# Reading a nanobody interface on a DUF3168 protein

The starting design is a nanobody (VHH) modelled against a DUF3168 domain-containing protein from Alphaproteobacteria. All structures and outcomes here are computed predictions, with no experimental check.

Target sequence: MIEGVIVRLEERVPDLRGRTAAAADLAALMAANALPQAPVAAHVLPVALQGGRESSATALFIQDLEEVVGVLLTFRAVGRTGGQELARVRDIIRQVVEAVAGWGPDEVPGVFRLARGGMVRMSGGTLVYQLDFAITDQLRIRP

Starting nanobody, numbered sequentially: EVQLVESGGGVVQPGGSLRLSCVASRITVSSRLMAWYRQTPGNQRDWLATIGSKGKLYYADSVKGRFTVSRDNAKNTVYLQMNSLRPEDTALYYCRDYNFNYWGQGTLVTVSS

In silico complex, binder last:
């Protein structure tokens, strides 16, 4: 799931080519001052696994699973006076949403939907913005 | 410190083949998301191919069917096999680990008739 999203961003978002990476933990990325120095960068991380509707029969348990994948965008040099910089921020966020929403990797039948998006941090001319995408898969177990 | 060293570039005629190598140190390529890029003068670098940590392969449309990415865990090396080469494949080729913003010196591929 994570790797598929990374490749999708490399394919569809030119400003992120060579600037997308995996991350395992949002808190470690933010706390370690490990954010990249590039003008824009993306990190793709696991956010949540959520159980959904279930059904059960004598021979089969079925439950919807929702996996949430985060795309953390870091924008450098987003100043208080940079109207052009804010337009570029908005444009890149739009491109990421358009690349991922409505698309799914081959290993699952579903497609991602945008679940939420928001600013995580704005400090020192650096904007960190997180986009969460949710995709449904199924758990099938014989009890 | 992680180091990636590309090699195997050279001059080849159109329709020819080359295999590029990317030797890694201080990481194990089998556990990493690894990719190949190329760059022509005056242009931004293009993504070509990616091999996932579990071996899933991804290709840009421009190279599908002609290029194959693979790895050899025993040699800690990622390969790019390039077949049916065309003059537009002339470029400097780089490999990358997605956890690092490091671009080695690259290896030059020239396809000329």
């Amino acid at each position: 799931m994570i790797e598929g999203v990374i490749v999708r961003l490399e394919e569809r978002v030119p400003d992120l080519r060579g600037r997308t990476a995996a991350a395992a933990d949002l808190a470690a990325l933010m706390a370690a001052n490990a954010l990249p120095q590039a003008p824009v960068a993306a990190h793709v991380l696991p956010v949540a696994l959520q159980g959904g509707r279930e059904s059960s029969a004598t021979a089969l348990f079925i439950q919807d699973l929702e996996e949430v994948v985060g795309v953390l965008l870091t924008f450098r040099a987003v100043g208080r006076t940079g109207g052009q910089e804010l337009a570029r921020v908005r444009d890149i966020i739009r491109q990421v949403v358009e690349a991922v929403a409505g698309w799914g990797p081959d290993e699952v039948p579903g497609v991602f939907r945008l679940a939420r998006g928001g600013m995580v941090r704005m400090s020192g001319g650096t904007l960190v913005y997180q986009l969460d995408f949710a995709i449904t898969d199924q758990l099938r177990i014989r009890p | 410190e992680v180091q990636l060293v590309e090699s195997g570039g050279g001059v080849v005629q159109p329709g020819g083949s080359l295999r590029l190598s990317c030797v890694a140190s201080r990481i194990t390529v089998s556990s990493r998301l690894m990719a190949w890029y190329r760059q022509t003068p005056g242009n931004q670098r293009d993504w070509l191919a990616t091999i996932g940590s579990k071996g899933k392969l991804y290709y840009a449309d421009s190279v599908k069917g002609r290029f194959t990415v693979s790895r050899d865990n025993a040699k800690n090396t990622v390969y790019l096999q390039m077949n049916s080469l065309r003059p537009e494949d002339t470029a400097l080729y780089y490999c990358r680990d997605y956890n690092f913003n490091y671009w080695g010196q690259g290896t030059l591929v020239t396809v000329s008739s």

The nanobody lies along a target helix bearing Glu3, Ile6, Val7, Glu10 and Glu11. Binder residues Leu33, Trp47, Thr50, Tyr58 and Tyr98 cover its hydrophobic patch, Ile6 and Val7. The binder's Ser53 hydrogen-bonds to Glu3, while its Tyr37 and Arg96 engage Glu10 and reach Gly18 in the following loop.

Each variant is compared with the parent sequence, the best design up to that point.

## N101S

Does N101S weaken the interaction between binder and target?

Result: No, the interaction is predicted to tighten. Neither asparagine nor serine makes a lasting target contact at this CDR3 position, so the contacts leave the gain unexplained. Ser101 joins the parent sequence.

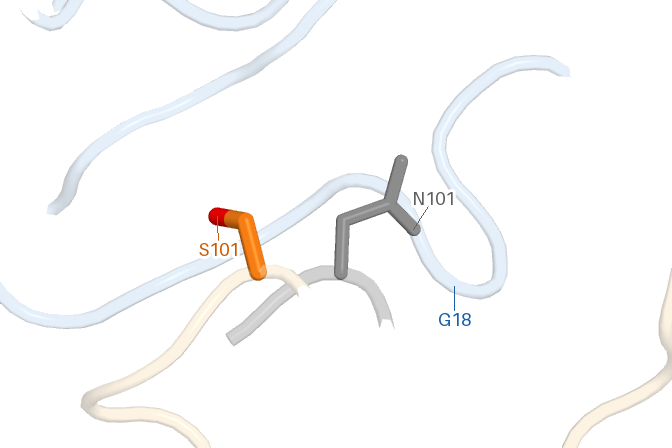
N101S near target Gly18, with the old side chain in gray, the new one in orange and the target in blue. These views use one predicted model apiece and draw its polar contacts as dashes; the discussion ignores those that don't recur across predictions.

## L33S

What is L33S likely to do to binding?

Result: Likely diminish it. Leu33 in CDR1 rests against target Glu3 and Ile6, whereas serine reaches only Glu3. The binder also loses a Ser53 hydrogen bond to Glu3 and Tyr98's packing against Glu10. A small polar group probably leaves Ile6 poorly covered, and Leu33 stays.

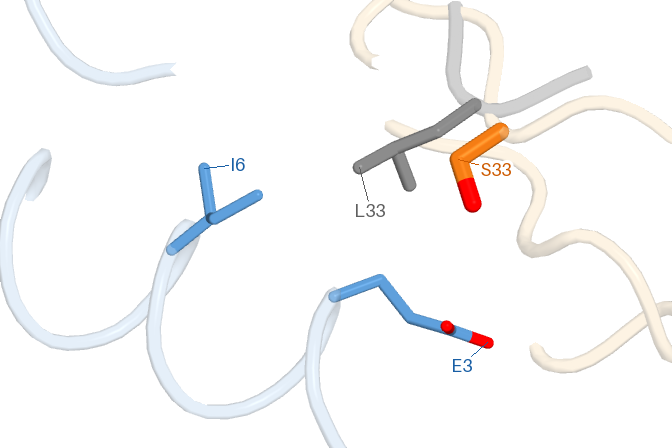
L33S with target Glu3 and Ile6.

## R96T and Y98K

How does the pair R96T and Y98K rate: helps, hurts or neutral?

Result: It hurts badly in the prediction, leaving no reliable binding pose. In the parent's CDR3, Arg96 hydrogen-bonds to the backbone of target Thr20, and Tyr98 lies against Ile6 and Glu10. Either loss could matter, and the pair is discarded.

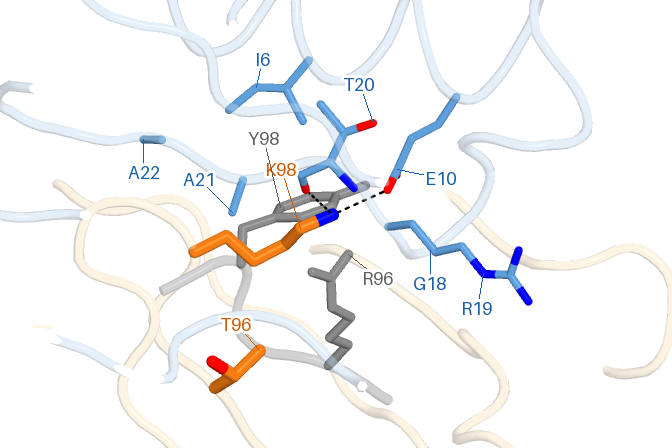
R96T and Y98K with target Ile6, Glu10 and Gly18 through Ala22.

## S53R

Could you tell me whether S53R is likely to hurt the interaction?

Result: Yes, it likely hurts it severely. Ser53 in CDR2 hydrogen-bonds to target Glu3 through both backbone and side chain. Arginine might seem a natural partner for glutamate, but the variant cannot be placed with confidence, perhaps because the long side chain does not fit. Serine is kept.

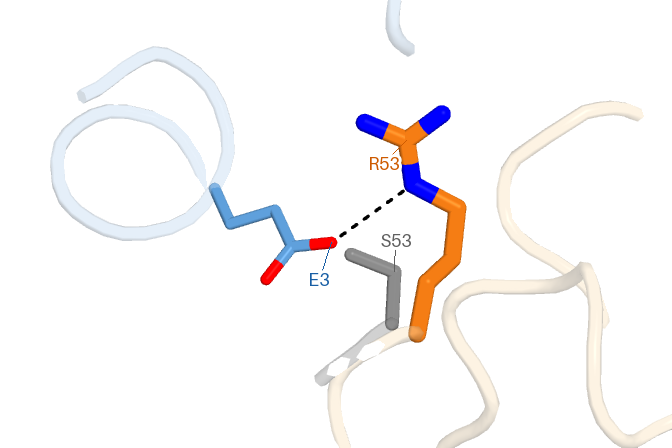
S53R beside target Glu3.

## S53H

Does S53H sacrifice binding strength?

Result: Yes, predicted strength falls sharply, and no dependable pose emerges. Histidine can form hydrogen bonds, but its ring probably cannot reproduce the close approach of serine's hydroxyl to target Glu3. The parent is unchanged.

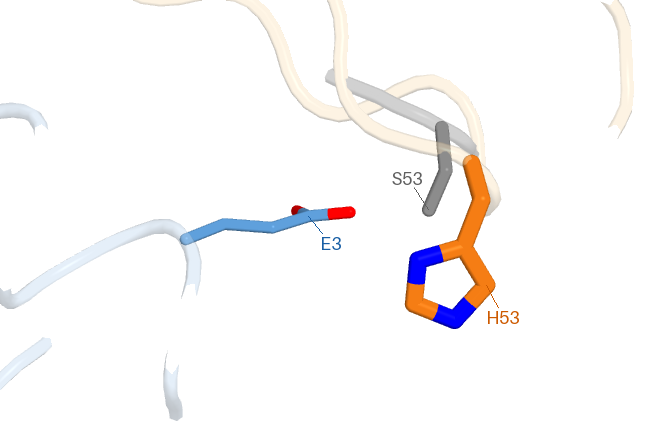
S53H beside target Glu3.

## S53L

Can you say whether S53L raises binding?

Result: It doesn't; it lowers predicted binding. Leucine keeps the backbone hydrogen bond to target Glu3 but cannot make the side-chain one. Binder Leu33 loses Ile6, Tyr98 loses Glu10, and Asp46 loses a salt bridge with target Arg17. All three replacements suggest a need for something small and polar, so Ser53 remains.

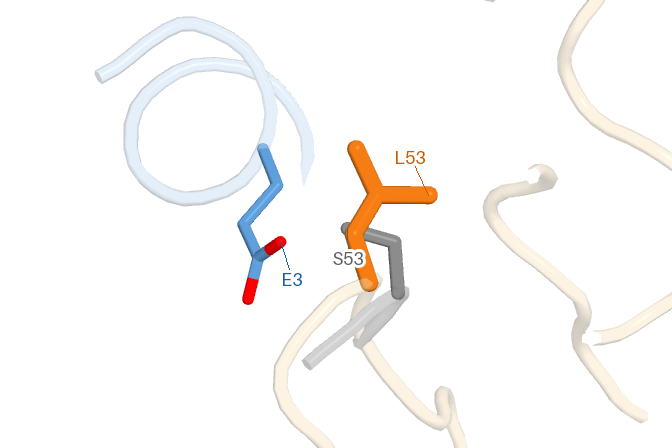
S53L beside target Glu3.

## R96D

Does R96D weaken the interaction?

Result: Yes, it is predicted to weaken it greatly. Arginine's hydrogen bond to the target's Thr20 backbone disappears, aspartate only grazes Gly18, and the binder shifts position. Aspartate is short, cannot donate that bond and brings negative charge near target Glu10, any of which may contribute. Arg96 is retained.

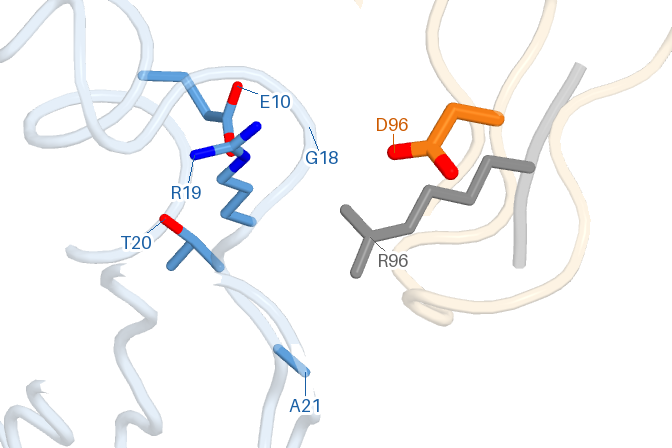
R96D with target Glu10 and Gly18 through Ala21.

## Y98W

What is Y98W likely to do to binding?

Result: Likely diminish it a great deal. Tryptophan keeps tyrosine's contacts with target Ile6 and Glu10, adds Val7, and forms a backbone-to-backbone hydrogen bond with Ala22. However, binder Leu33 loses Ile6 and Thr50 loses Val7. The larger ring seems to gain at its neighbours' expense, and it is not adopted.

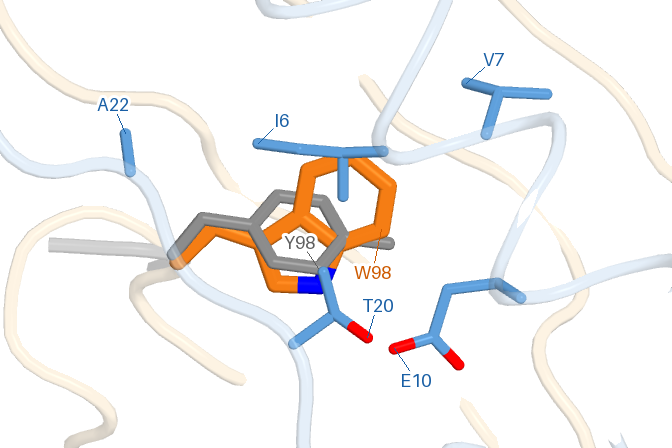
Y98W with target Ile6, Val7, Glu10, Thr20 and Ala22.

## Y58E

Does Y58E help, hurt or make no difference?

Result: It is predicted to hurt heavily, with no credible pose. Tyr58 in CDR2 leans on target Val7. Glutamate removes that aromatic surface and adds negative charge beside an acidic helix, both plausible penalties. Tyr58 stays.

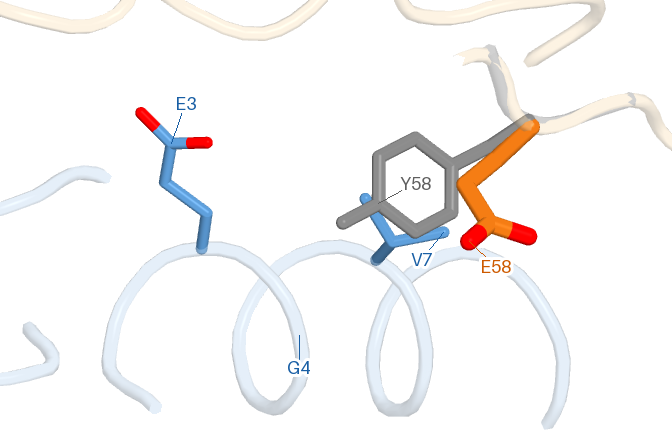
Y58E, overlaid on the parent's pose, with target Glu3, Gly4 and Val7.

## L33I and Y58R

Could you say whether L33I with Y58R is likely to hurt the interaction?

Result: Yes, it likely hurts it badly, and the binder's placement becomes uncertain. In the parent, Leu33 covers target Glu3 and Ile6, and Tyr58 covers Val7. Isoleucine branches differently and arginine replaces a ring with a charged chain, but their effects cannot be separated. Neither is kept.

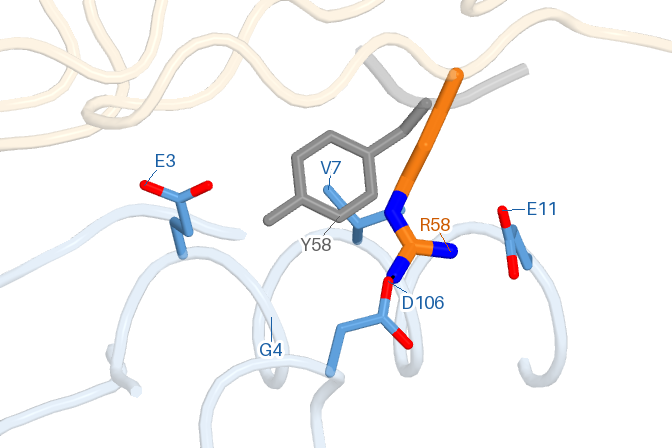
Y58R with target Glu3, Gly4, Val7, Glu11 and Asp106.

## L33K and R96Y

Does combining L33K and R96Y sacrifice binding strength?

Result: Yes, much of the predicted strength is lost, along with any trustworthy pose. Lysine puts a charge where leucine meets target Ile6, and tyrosine replaces the arginine that bonds to Thr20's backbone. Either could be responsible, and the parent stands.

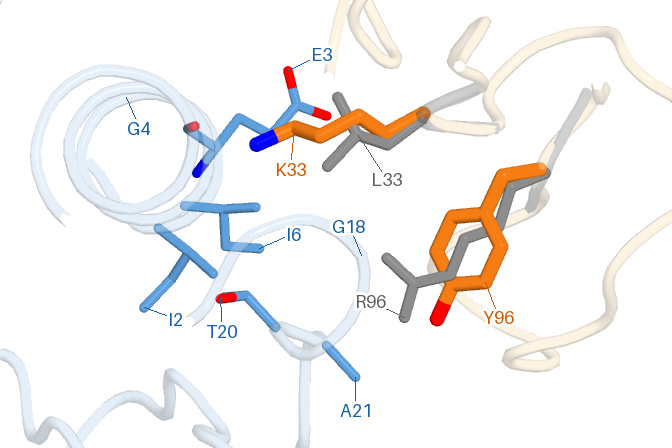
L33K and R96Y, overlaid on the parent's pose, with target residues including Glu3, Ile6, Gly18 and Thr20.

## L33M and Y98V

Can you say whether L33M with Y98V raises binding?

Result: It does, in the prediction. Methionine preserves leucine's packing against target Glu3 and Ile6. Valine gives up tyrosine's packing on Ile6 and Glu10, only brushing Ile6, Thr20 and Ala21. Meanwhile, binder Arg96 gains packing and a hydrogen bond to the backbone of Gly18, and Asn99 bonds to the backbone of Ala22.

A smaller residue at 98 may let CDR3 settle against the target's loop and strand, though neither substitution is tested alone. Both enter the parent sequence.

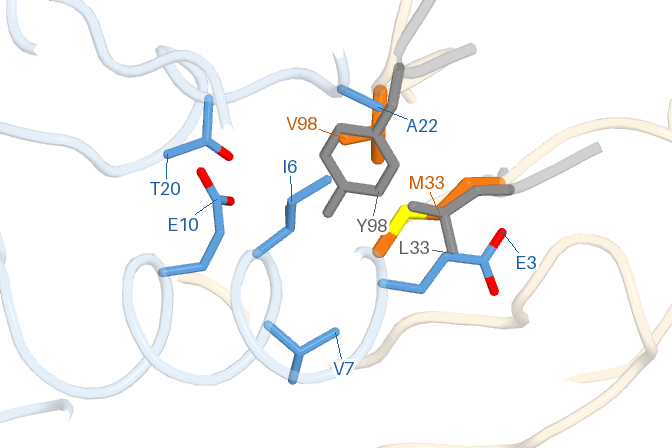
L33M and Y98V with target Glu3, Ile6, Val7, Glu10, Thr20 and Ala22.

## N99S

Does N99S weaken the interaction?

Result: No, the predicted interaction is essentially unaffected. Serine in CDR3 drops asparagine's hydrogen bond to target Ala22 and just skims Ala21 and Ala22, while binder Arg96 loses its bond to Gly18. These two bonds therefore appear dispensable here. With nothing gained, Asn99 stays.

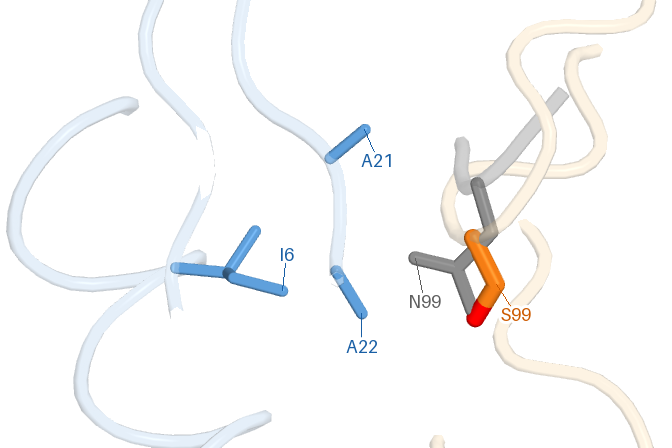
N99S with target Ile6, Ala21 and Ala22.

## V29I and F100H

What are V29I and F100H together likely to do to binding?

Result: Likely enhance it. Neither position 29 in CDR1 nor 100 in CDR3 touches the target consistently, before or after, but binder Asn99 now packs against target Ala22. An indirect effect on loop shape is possible, with no way to credit either substitution. Both are carried forward.

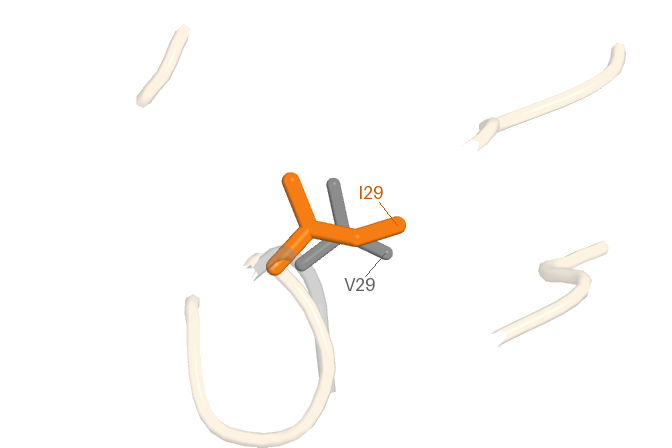
V29I, with no target residue close enough to be drawn.

## T50D

How does T50D rate: helps, hurts or neutral?

Result: It hurts severely in the prediction, and no convincing pose remains. Thr50 in CDR2 sits against target Val7. Aspartate likely forces a charge onto that nonpolar surface, between nearby glutamates. Thr50 is kept.

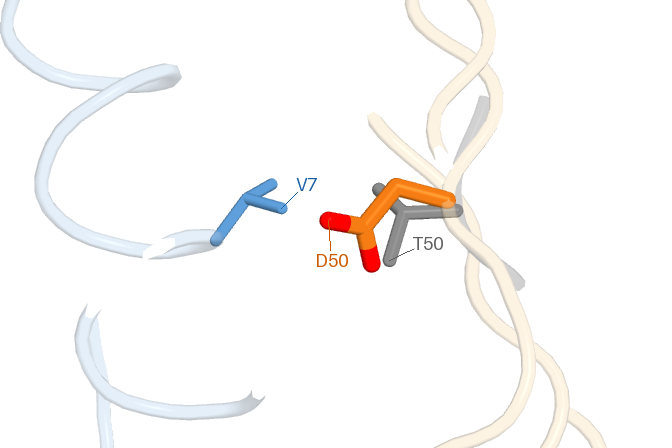
T50D, overlaid on the parent's pose, with target Val7.

## M33A

Could you tell me whether M33A is likely to hurt the interaction?

Result: Yes, it likely hurts it a great deal. Alanine keeps methionine's contact with target Glu3 but loses Ile6. Binder Val98 picks up Ile6, yet hydrogen bonds vanish from binder Gln44, Arg96 and Asn99 to target Asp15, Gly18 and Ala22, respectively. Like serine, alanine seems too short here, so Met33 remains.

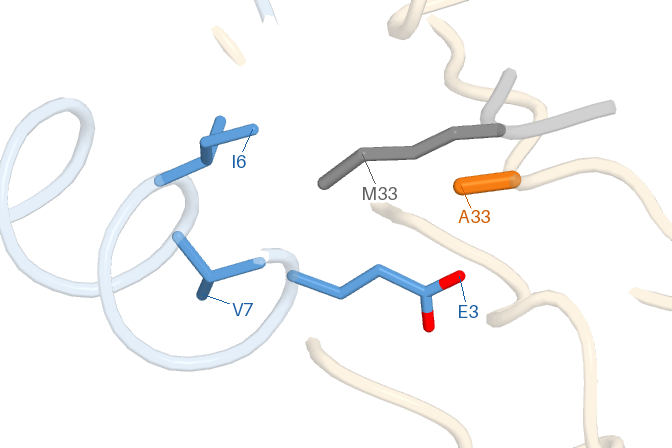
M33A with target Glu3, Ile6 and Val7.

## The final design

The best design carries V29I, L33M, Y98V, F100H and N101S. It is predicted to bind far better than the start, with a confidently modelled interface.

Final sequence: EVQLVESGGGVVQPGGSLRLSCVASRITISSRMMAWYRQTPGNQRDWLATIGSKGKLYYADSVKGRFTVSRDNAKNTVYLQMNSLRPEDTALYYCRDVNHSYWGQGTLVTVSS

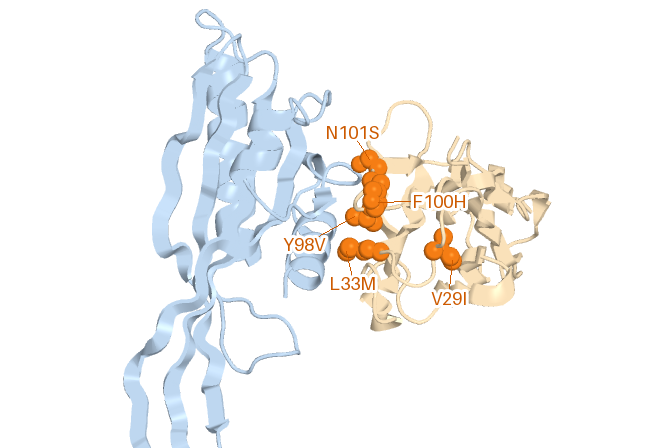
The final complex, with the target pale blue, the binder pale orange and side chains that differ from the start as orange spheres.

## What this target wants

The predictions favor uncharged cover over the target's Ile6 and Val7: a long hydrophobic side chain such as methionine or leucine at binder position 33, with Trp47, Thr50 and Tyr58 around Val7.

They also favor well-fitted polar partners: a small Ser53 for target Glu3, and Arg96 to pair with Glu10 and reach the Gly18 and Thr20 backbone. Binder Tyr37 bonds to Glu10, and Asp46 and Lys56 form salt bridges with target Arg17 and Glu107, though these three and Trp47 are never varied. Valine at 98 is favored alongside Met33, while position 99 accepts asparagine or serine.

The changes to avoid, by these predictions, are short side chains at 33, acids at 50, 58 or 96, bulk at 53 and tryptophan at 98. Although the target helix is acidic, no variant introducing a positive side chain improves predicted binding.